# Designing a minibinder for a Robbsia excisionase

The target is an excisionase from Robbsia.

Target sequence: MSMSRAKLVPIGVWAANTIANHTGKAPHPNTLRRWANDGKISPPATRVGKNFYVREDARYVDVQAERLERMISGS

Starting binder: MSEKERKEKIKKELKEYVKEKGEKATFFSLSEAVAEKLGKSRIIARIHLESVMDEVASENGIGDLSPDEILEKAKKNPKILDEILDLVVKYA

Folding the sequences together gives this model.
């Protein structure tokens, strides 16, 4: 098994650690909630009450146009 | 050219893009223009624009709408579009 010890962290913490380095600012809360609900986070976010938790090693994926790109290794 | 002037130029070009494309401008196509003008990857530009749109929508009481729905409102309200593009260049 090659998986590291991955924790679930609040989605906002994940975004600050993982996304903000590329965008300069953590995404808006509505953006993150939409990502969680739309399956744009892999592995899928876990909903606990009104909050979302994700693996600390989760990745952003864009399901719409990126479905095709993921199949052919793009972007 | 100063950084402020460069950002104003990019803002103007993006605003003209939306006006010229009209119905053909989408969240996706605008994000591609943002990527080109700011020199960022397409994925980063989409994330950037989506976040800015949600921030502006929230501040204006537009609610939890999709990026394409927010863009349609911005096409009809120059103040909303201006605020979006201000933040796009400000946070870049």

Every structure here, and every gain, loss or tie in binding, is a computational estimate rather than a measurement.

## Threonine in place of Ser58

Does the binder gain or lose affinity with threonine in place of Ser58? It is predicted to gain, and this variant becomes the working design. Serine, on the binder's third helix, only grazes the target's His28, whereas threonine hydrogen-bonds to it. The added methyl may help orient the hydroxyl.

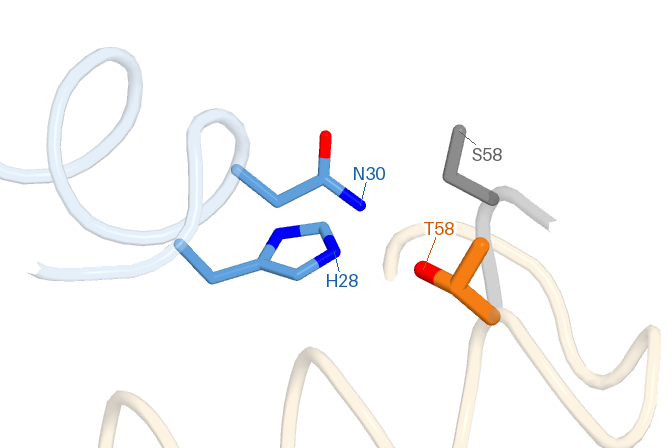
Threonine (orange) in place of Ser58 (gray), with the target's His28 and Asn30 (blue). Throughout, dashed lines are the polar contacts of just the one model drawn; some don't hold up in repeat predictions, and the text doesn't count them.

## Aspartate in place of Leu65

What is aspartate in place of Leu65 likely to do to binding? Likely nothing, so the working design stands. Both versions of this loop residue hydrogen-bond to the target's Arg34 through the backbone, which may explain why the side chain matters little.

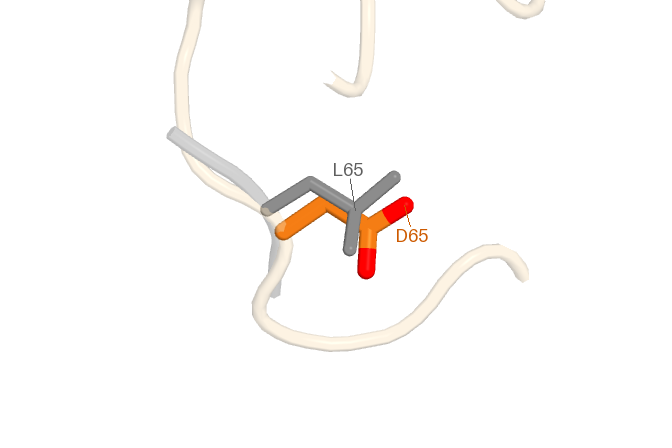
Aspartate in place of Leu65, with no target residue close enough to draw.

## Aspartate in place of Glu50

What would you expect from aspartate in place of Glu50? Expect much weaker binding, so we discard it. Glutamate, on the third helix, lies against the target's Thr31, forms a salt bridge with Arg34 and hydrogen-bonds to Trp35. The variant has no reliable pose, suggesting that aspartate, one carbon shorter, cannot span these partners.

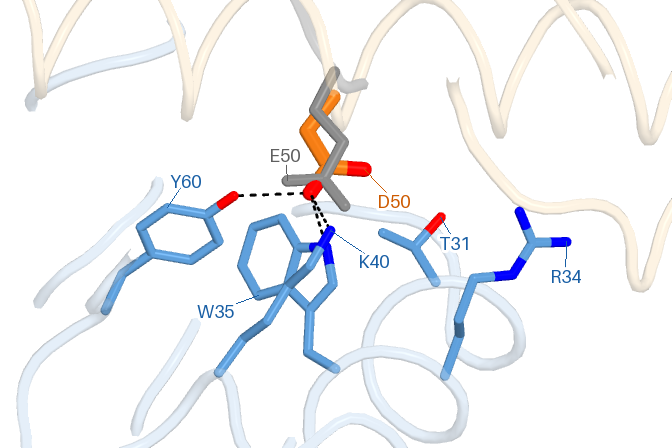
Aspartate in place of Glu50, with the target's Thr31, Arg34 and Trp35.

## Glutamate in place of Ile43, aspartate in place of Leu65

Do glutamate in place of Ile43 and aspartate in place of Leu65 make a better, worse or equivalent binder? A far worse one, by prediction, with no dependable placement, and we drop it. Asp65 alone was neutral, so suspicion falls on Glu43, which puts a charge where isoleucine rested against the target's Tyr60 ring.

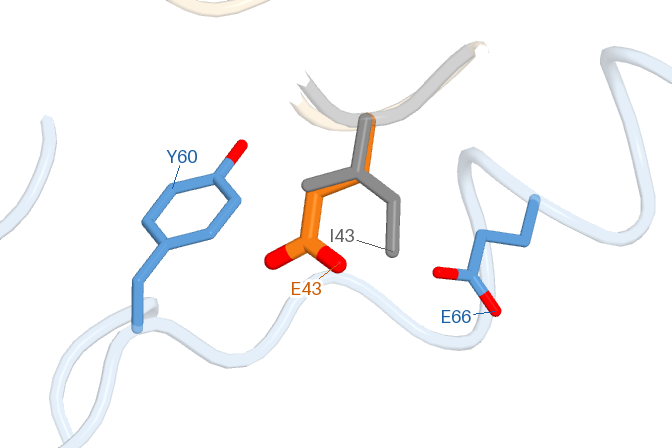
Glutamate in place of Ile43, overlaid on the earlier pose, with the target's Tyr60 and Glu66.

## Arginine in place of Ser29, valine in place of Ile47, glutamine in place of Glu55

Is affinity gained or lost with arginine in place of Ser29, valine in place of Ile47 and glutamine in place of Glu55? The prediction is a loss, so none is kept. The smaller valine retains the target's Thr23, Trp35 and Tyr60 but loses Ile19, while neutral glutamine gives up a salt bridge to the target's Lys25. Either could contribute. Binder position 29 has no lasting contact before or after.

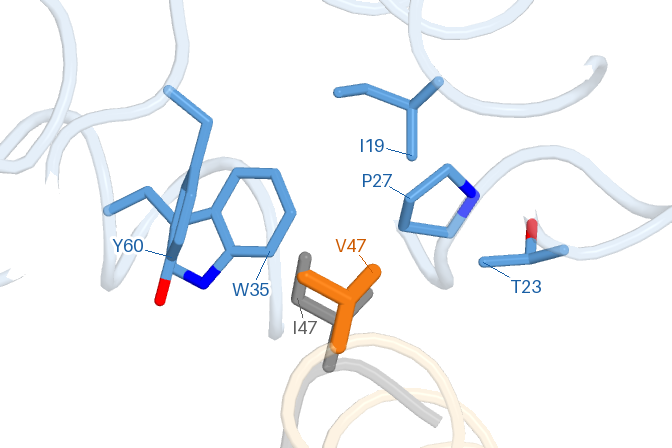
Valine in place of Ile47, with the target's Ile19, Thr23, Trp35 and Tyr60.

## Asparagine in place of Arg46, tyrosine in place of Ile47

What might asparagine in place of Arg46 and tyrosine in place of Ile47 do to binding? They likely diminish it sharply, and both are discarded. Arginine's salt bridges to the target's Asp62 and Glu69 give way to a hydrogen bond with Asp62. Tyrosine loses the target's Thr23 and may be too bulky here, though we cannot separate the two effects.

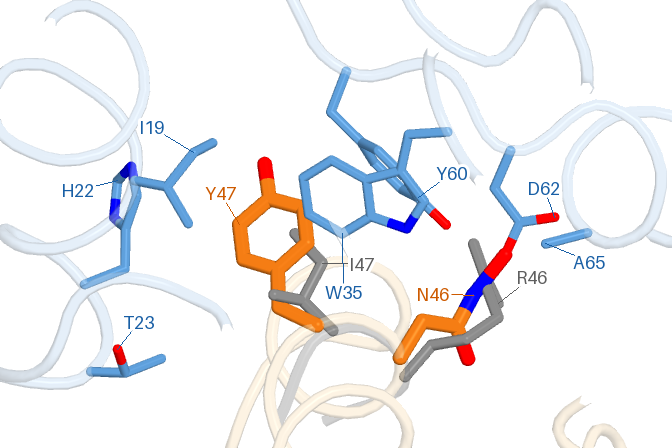
Asparagine and tyrosine in place of Arg46 and Ile47, with the target's Thr23, Trp35, Tyr60 and Asp62.

## Methionine in place of Arg42, tyrosine in place of Thr58

What should we expect from methionine in place of Arg42 and tyrosine in place of Thr58? Probably much weaker binding, so we keep neither. Methionine forfeits a salt bridge to the target's Glu69, and tyrosine leans on the target's His28 without threonine's hydrogen bond. Extra packing elsewhere apparently fails to compensate.

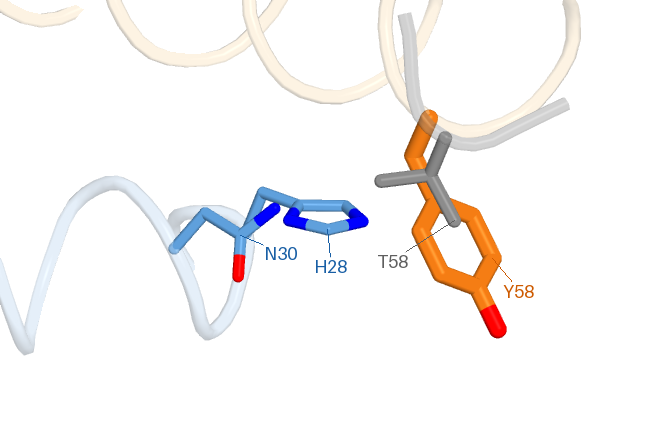
Tyrosine in place of Thr58, with the target's His28 and Asn30.

## Tyrosine in place of Phe28, lysine in place of His48, leucine in place of Pro67

How would you rate tyrosine in place of Phe28, lysine in place of His48 and leucine in place of Pro67? The modelled binder is better, and all three enter the working design. Two previously idle positions now engage the target: Tyr28, on the second helix, meets Gln64, and the long Lys48 lies against Thr23, hydrogen-bonding to its backbone. Leucine, like proline, touches the target's Arg34. The broader interface may outweigh loop contacts lost at the binder's Asp64 and Leu65, but no single mutation can claim the credit.

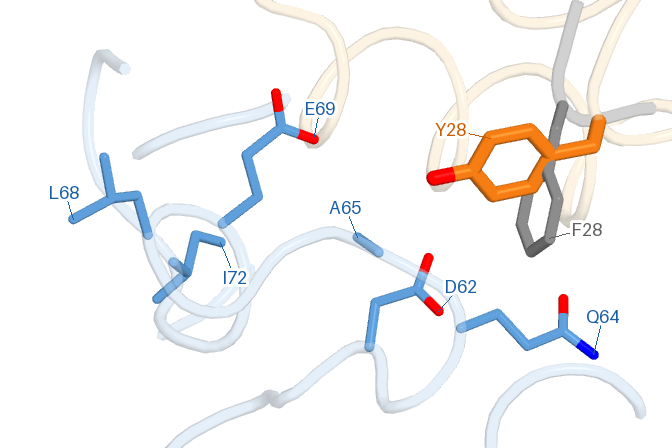
Tyrosine in place of Phe28, with the target's Asp62, Gln64 and Ala65.

## Serine in place of Gly63, leucine in place of Ile80

Does affinity rise or fall with serine in place of Gly63 and leucine in place of Ile80? It is predicted to rise, and both join the working design. The contacts do not readily explain why. The binder's Glu55 gains contact with the target's His28, but Ser63 loses glycine's backbone hydrogen bond to the target's Asn30, and position 80 stays out of the interface.

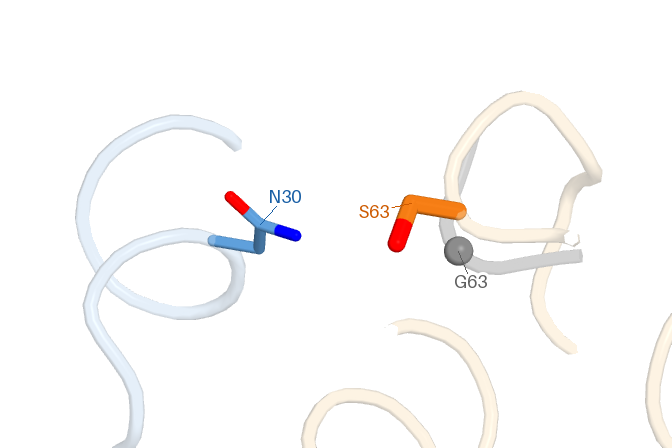
Serine in place of Gly63, with the target's Asn30.

## Phenylalanine in place of Leu38, leucine in place of Met53

What will phenylalanine in place of Leu38 and leucine in place of Met53 do to binding? Likely very little, and the working design is unchanged. Both mutations exchange hydrophobic side chains that make no sustained target contact. The binder's Lys48 loses its hydrogen bond, at no evident cost.

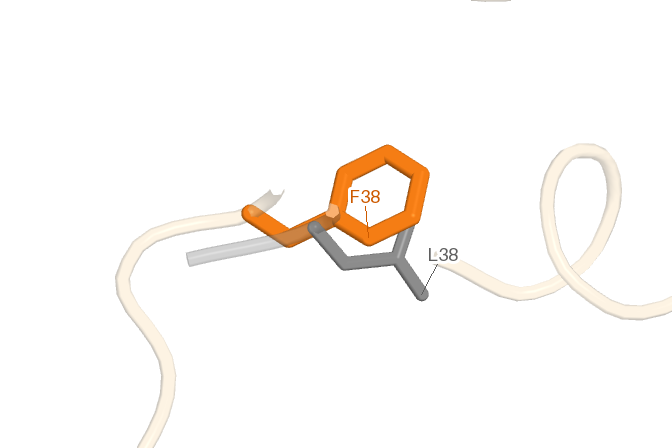
Phenylalanine in place of Leu38, with no target residue close enough to draw.

## Glutamate in place of Arg46, alanine in place of Ser51, glutamate in place of Asp54

What would you expect from glutamate in place of Arg46, alanine in place of Ser51 and glutamate in place of Asp54? Expect far weaker binding; no trustworthy pose emerges, and we discard all three. Glu46 reverses the charge facing the target's Asp62, Ala51 removes a hydroxyl that bonded to the target's His28 backbone, and Glu54 lengthens a closely surrounded side chain. Any could be responsible.

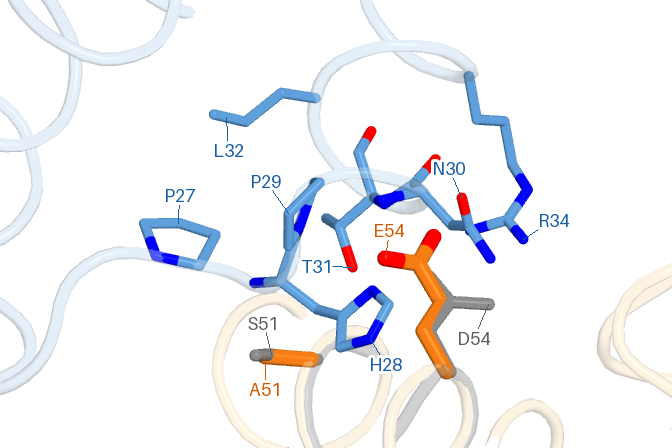
Alanine and glutamate in place of Ser51 and Asp54, overlaid on the earlier pose, with the target's His28, Thr31 and Arg34.

## Glutamate in place of Ile43 and of Asp82

Is the binder better, worse or equivalent with glutamate in place of both Ile43 and Asp82? It is predicted to be far worse, with no reliable placement, and is dropped. The binder's Asp82 has no lasting target contact, so this again suggests that a charge suits the target's Tyr60 poorly.

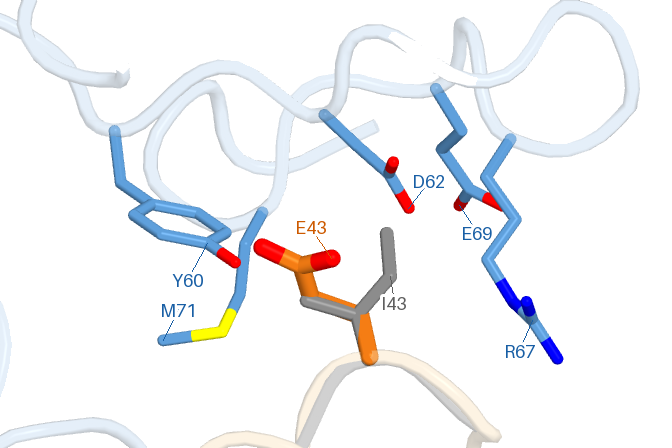
Glutamate in place of Ile43, overlaid on the earlier pose, with the target's Tyr60 and Asp62.

## Lysine in place of Glu8, isoleucine in place of Glu32

Is affinity gained or lost with lysine in place of Glu8 and isoleucine in place of Glu32? Neither; predicted affinity is conserved, and the working design stands. These positions, on the first and second helices, do not consistently meet the target, which probably makes their charges dispensable.

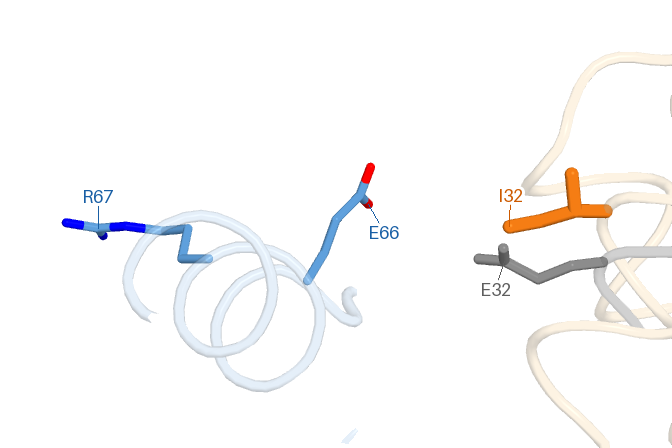
Isoleucine in place of Glu32, with the target's Glu66 and Arg67.

## Arginine in place of Lys48, aspartate in place of Ser51

What are arginine in place of Lys48 and aspartate in place of Ser51 likely to do to binding? They likely diminish it greatly, and neither is kept. Arginine preserves the hydrogen bond to the target's Thr23 but not the packing. Aspartate retains the target's Pro27 and His28 and even adds a salt bridge to Lys25. These contacts hardly explain the drop, though burying a charge may be costly.

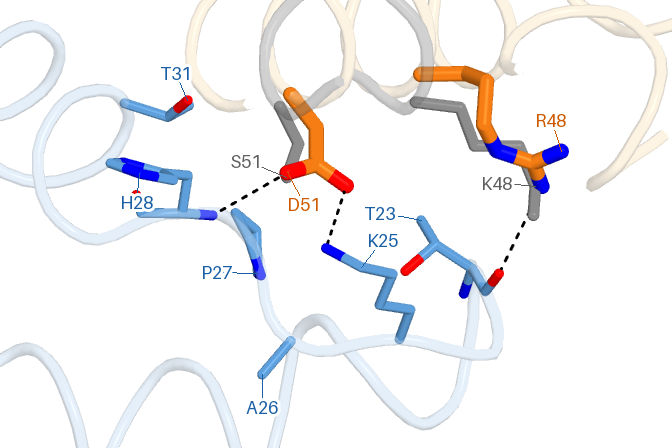
Arginine and aspartate in place of Lys48 and Ser51, with the target's Thr23, Lys25, Pro27 and His28.

## Glutamate in place of Asp54

What would you expect from glutamate in place of Asp54 alone? Expect much weaker binding, with no credible pose, so aspartate stays. It nestles against the target's His28 and Asn30, hydrogen-bonds to Thr31's side chain and backbone, and pairs with Arg34. Glutamate has the same charge, so its extra length is the probable trouble.

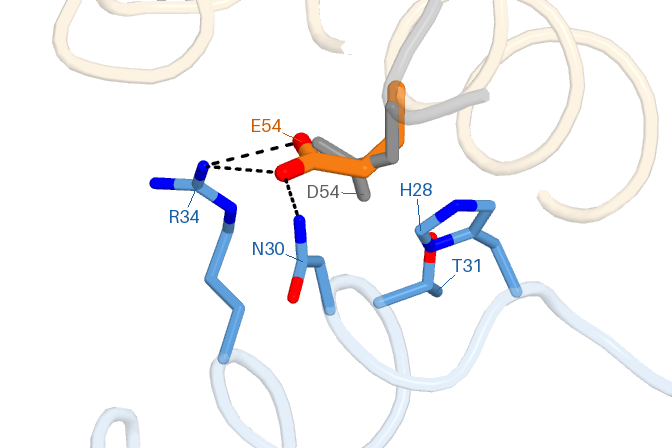
Glutamate in place of Asp54, with the target's His28, Asn30, Thr31 and Arg34.

## Arginine in place of Tyr28, aspartate in place of Glu50, methionine in place of Leu67

How would you judge arginine in place of Tyr28, aspartate in place of Glu50 and methionine in place of Leu67? The predicted binder is far worse, and we discard it. As the pose shifts, Asp50 keeps the target's Trp35 but trades Thr31 and Arg34 for Lys40 and Tyr60. Arg28 loses tyrosine's hydrogen bond to the target's Glu66, and Met67 leaves Arg34. Asp50 was damaging alone, so it may suffice here.

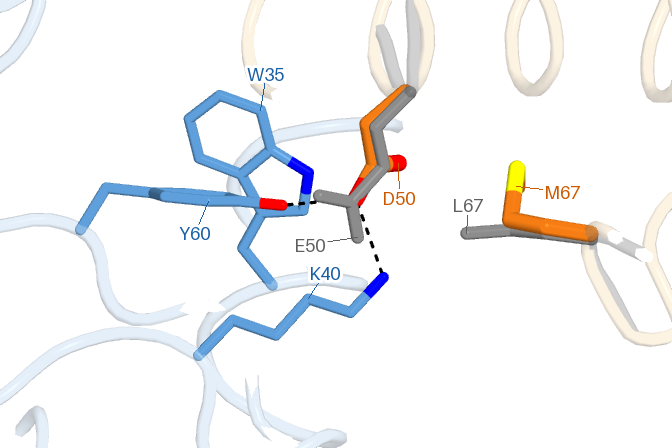
Aspartate and methionine in place of Glu50 and Leu67, with the old binder overlaid on the new pose and the target's Trp35, Lys40 and Tyr60.

## Threonine in place of Glu32, asparagine in place of Ile43 and of Asp54

Does affinity rise or fall with threonine in place of Glu32 and asparagine in place of both Ile43 and Asp54? It is predicted to fall steeply, so none is kept. The binder docks differently: Asn43 leaves the target's Tyr60 for the Ala26 backbone, Asn54 moves to the target's Lys50, and Thr32 stays uninvolved. Losing both a hydrophobic contact and a charged anchor plausibly unseats it.

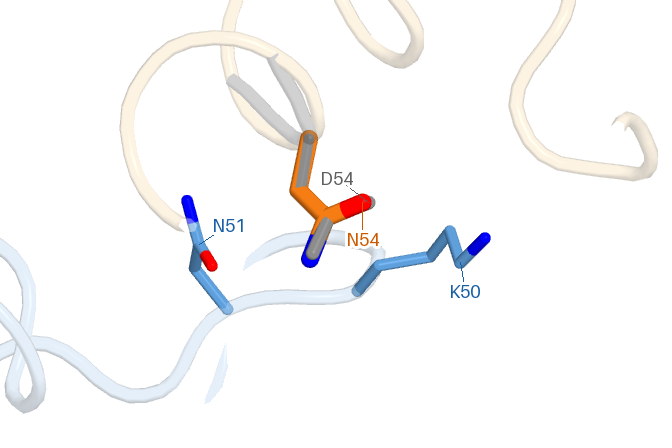
Asparagine in place of Asp54, with the old binder overlaid on the new pose and the target's Lys50 and Asn51.

## What this target wants

The best design carries Tyr28, Lys48, Thr58, Ser63, Leu67 and Leu80, and is predicted to bind far better than the starting one.

Final binder: MSEKERKEKIKKELKEYVKEKGEKATFYSLSEAVAEKLGKSRIIARIKLESVMDEVATENGISDLSLDEILEKAKKNPKLLDEILDLVVKYA

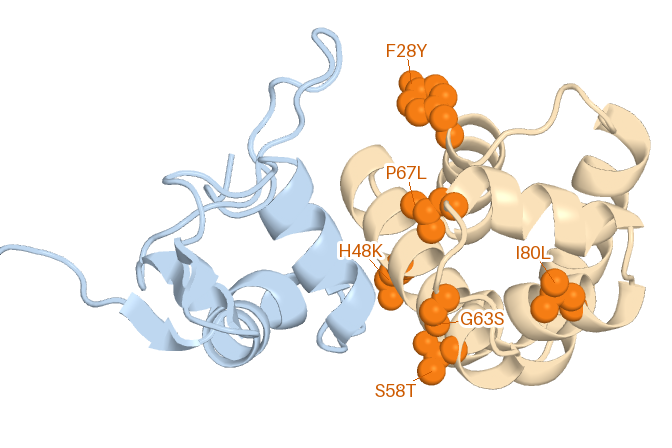
The final complex, with the target pale blue, the binder pale orange and the mutated side chains as orange spheres.

The binder's third helix carries most of the interface. The clearest predicted preferences are for acids of a particular length: Glu50 facing the target's Arg34 and Trp35, and Asp54 facing Thr31 and Arg34. Threonine is favored at binder position 58, where it ends up hydrogen-bonding to the target's Asn30.

On evidence from combined mutations, the predictions also favor hydrophobic Ile43 and Ile47 against the target's Tyr60, positive Arg46 opposite its Asp62, and small, neutral Ser51 beside its Pro27. The binder's Tyr28, Lys48 and Leu67 help as a group.

The predictions argue against resizing either acid, making position 43 polar, or removing the positive charge at 46. A new salt bridge is no guarantee of improvement if the established fit suffers.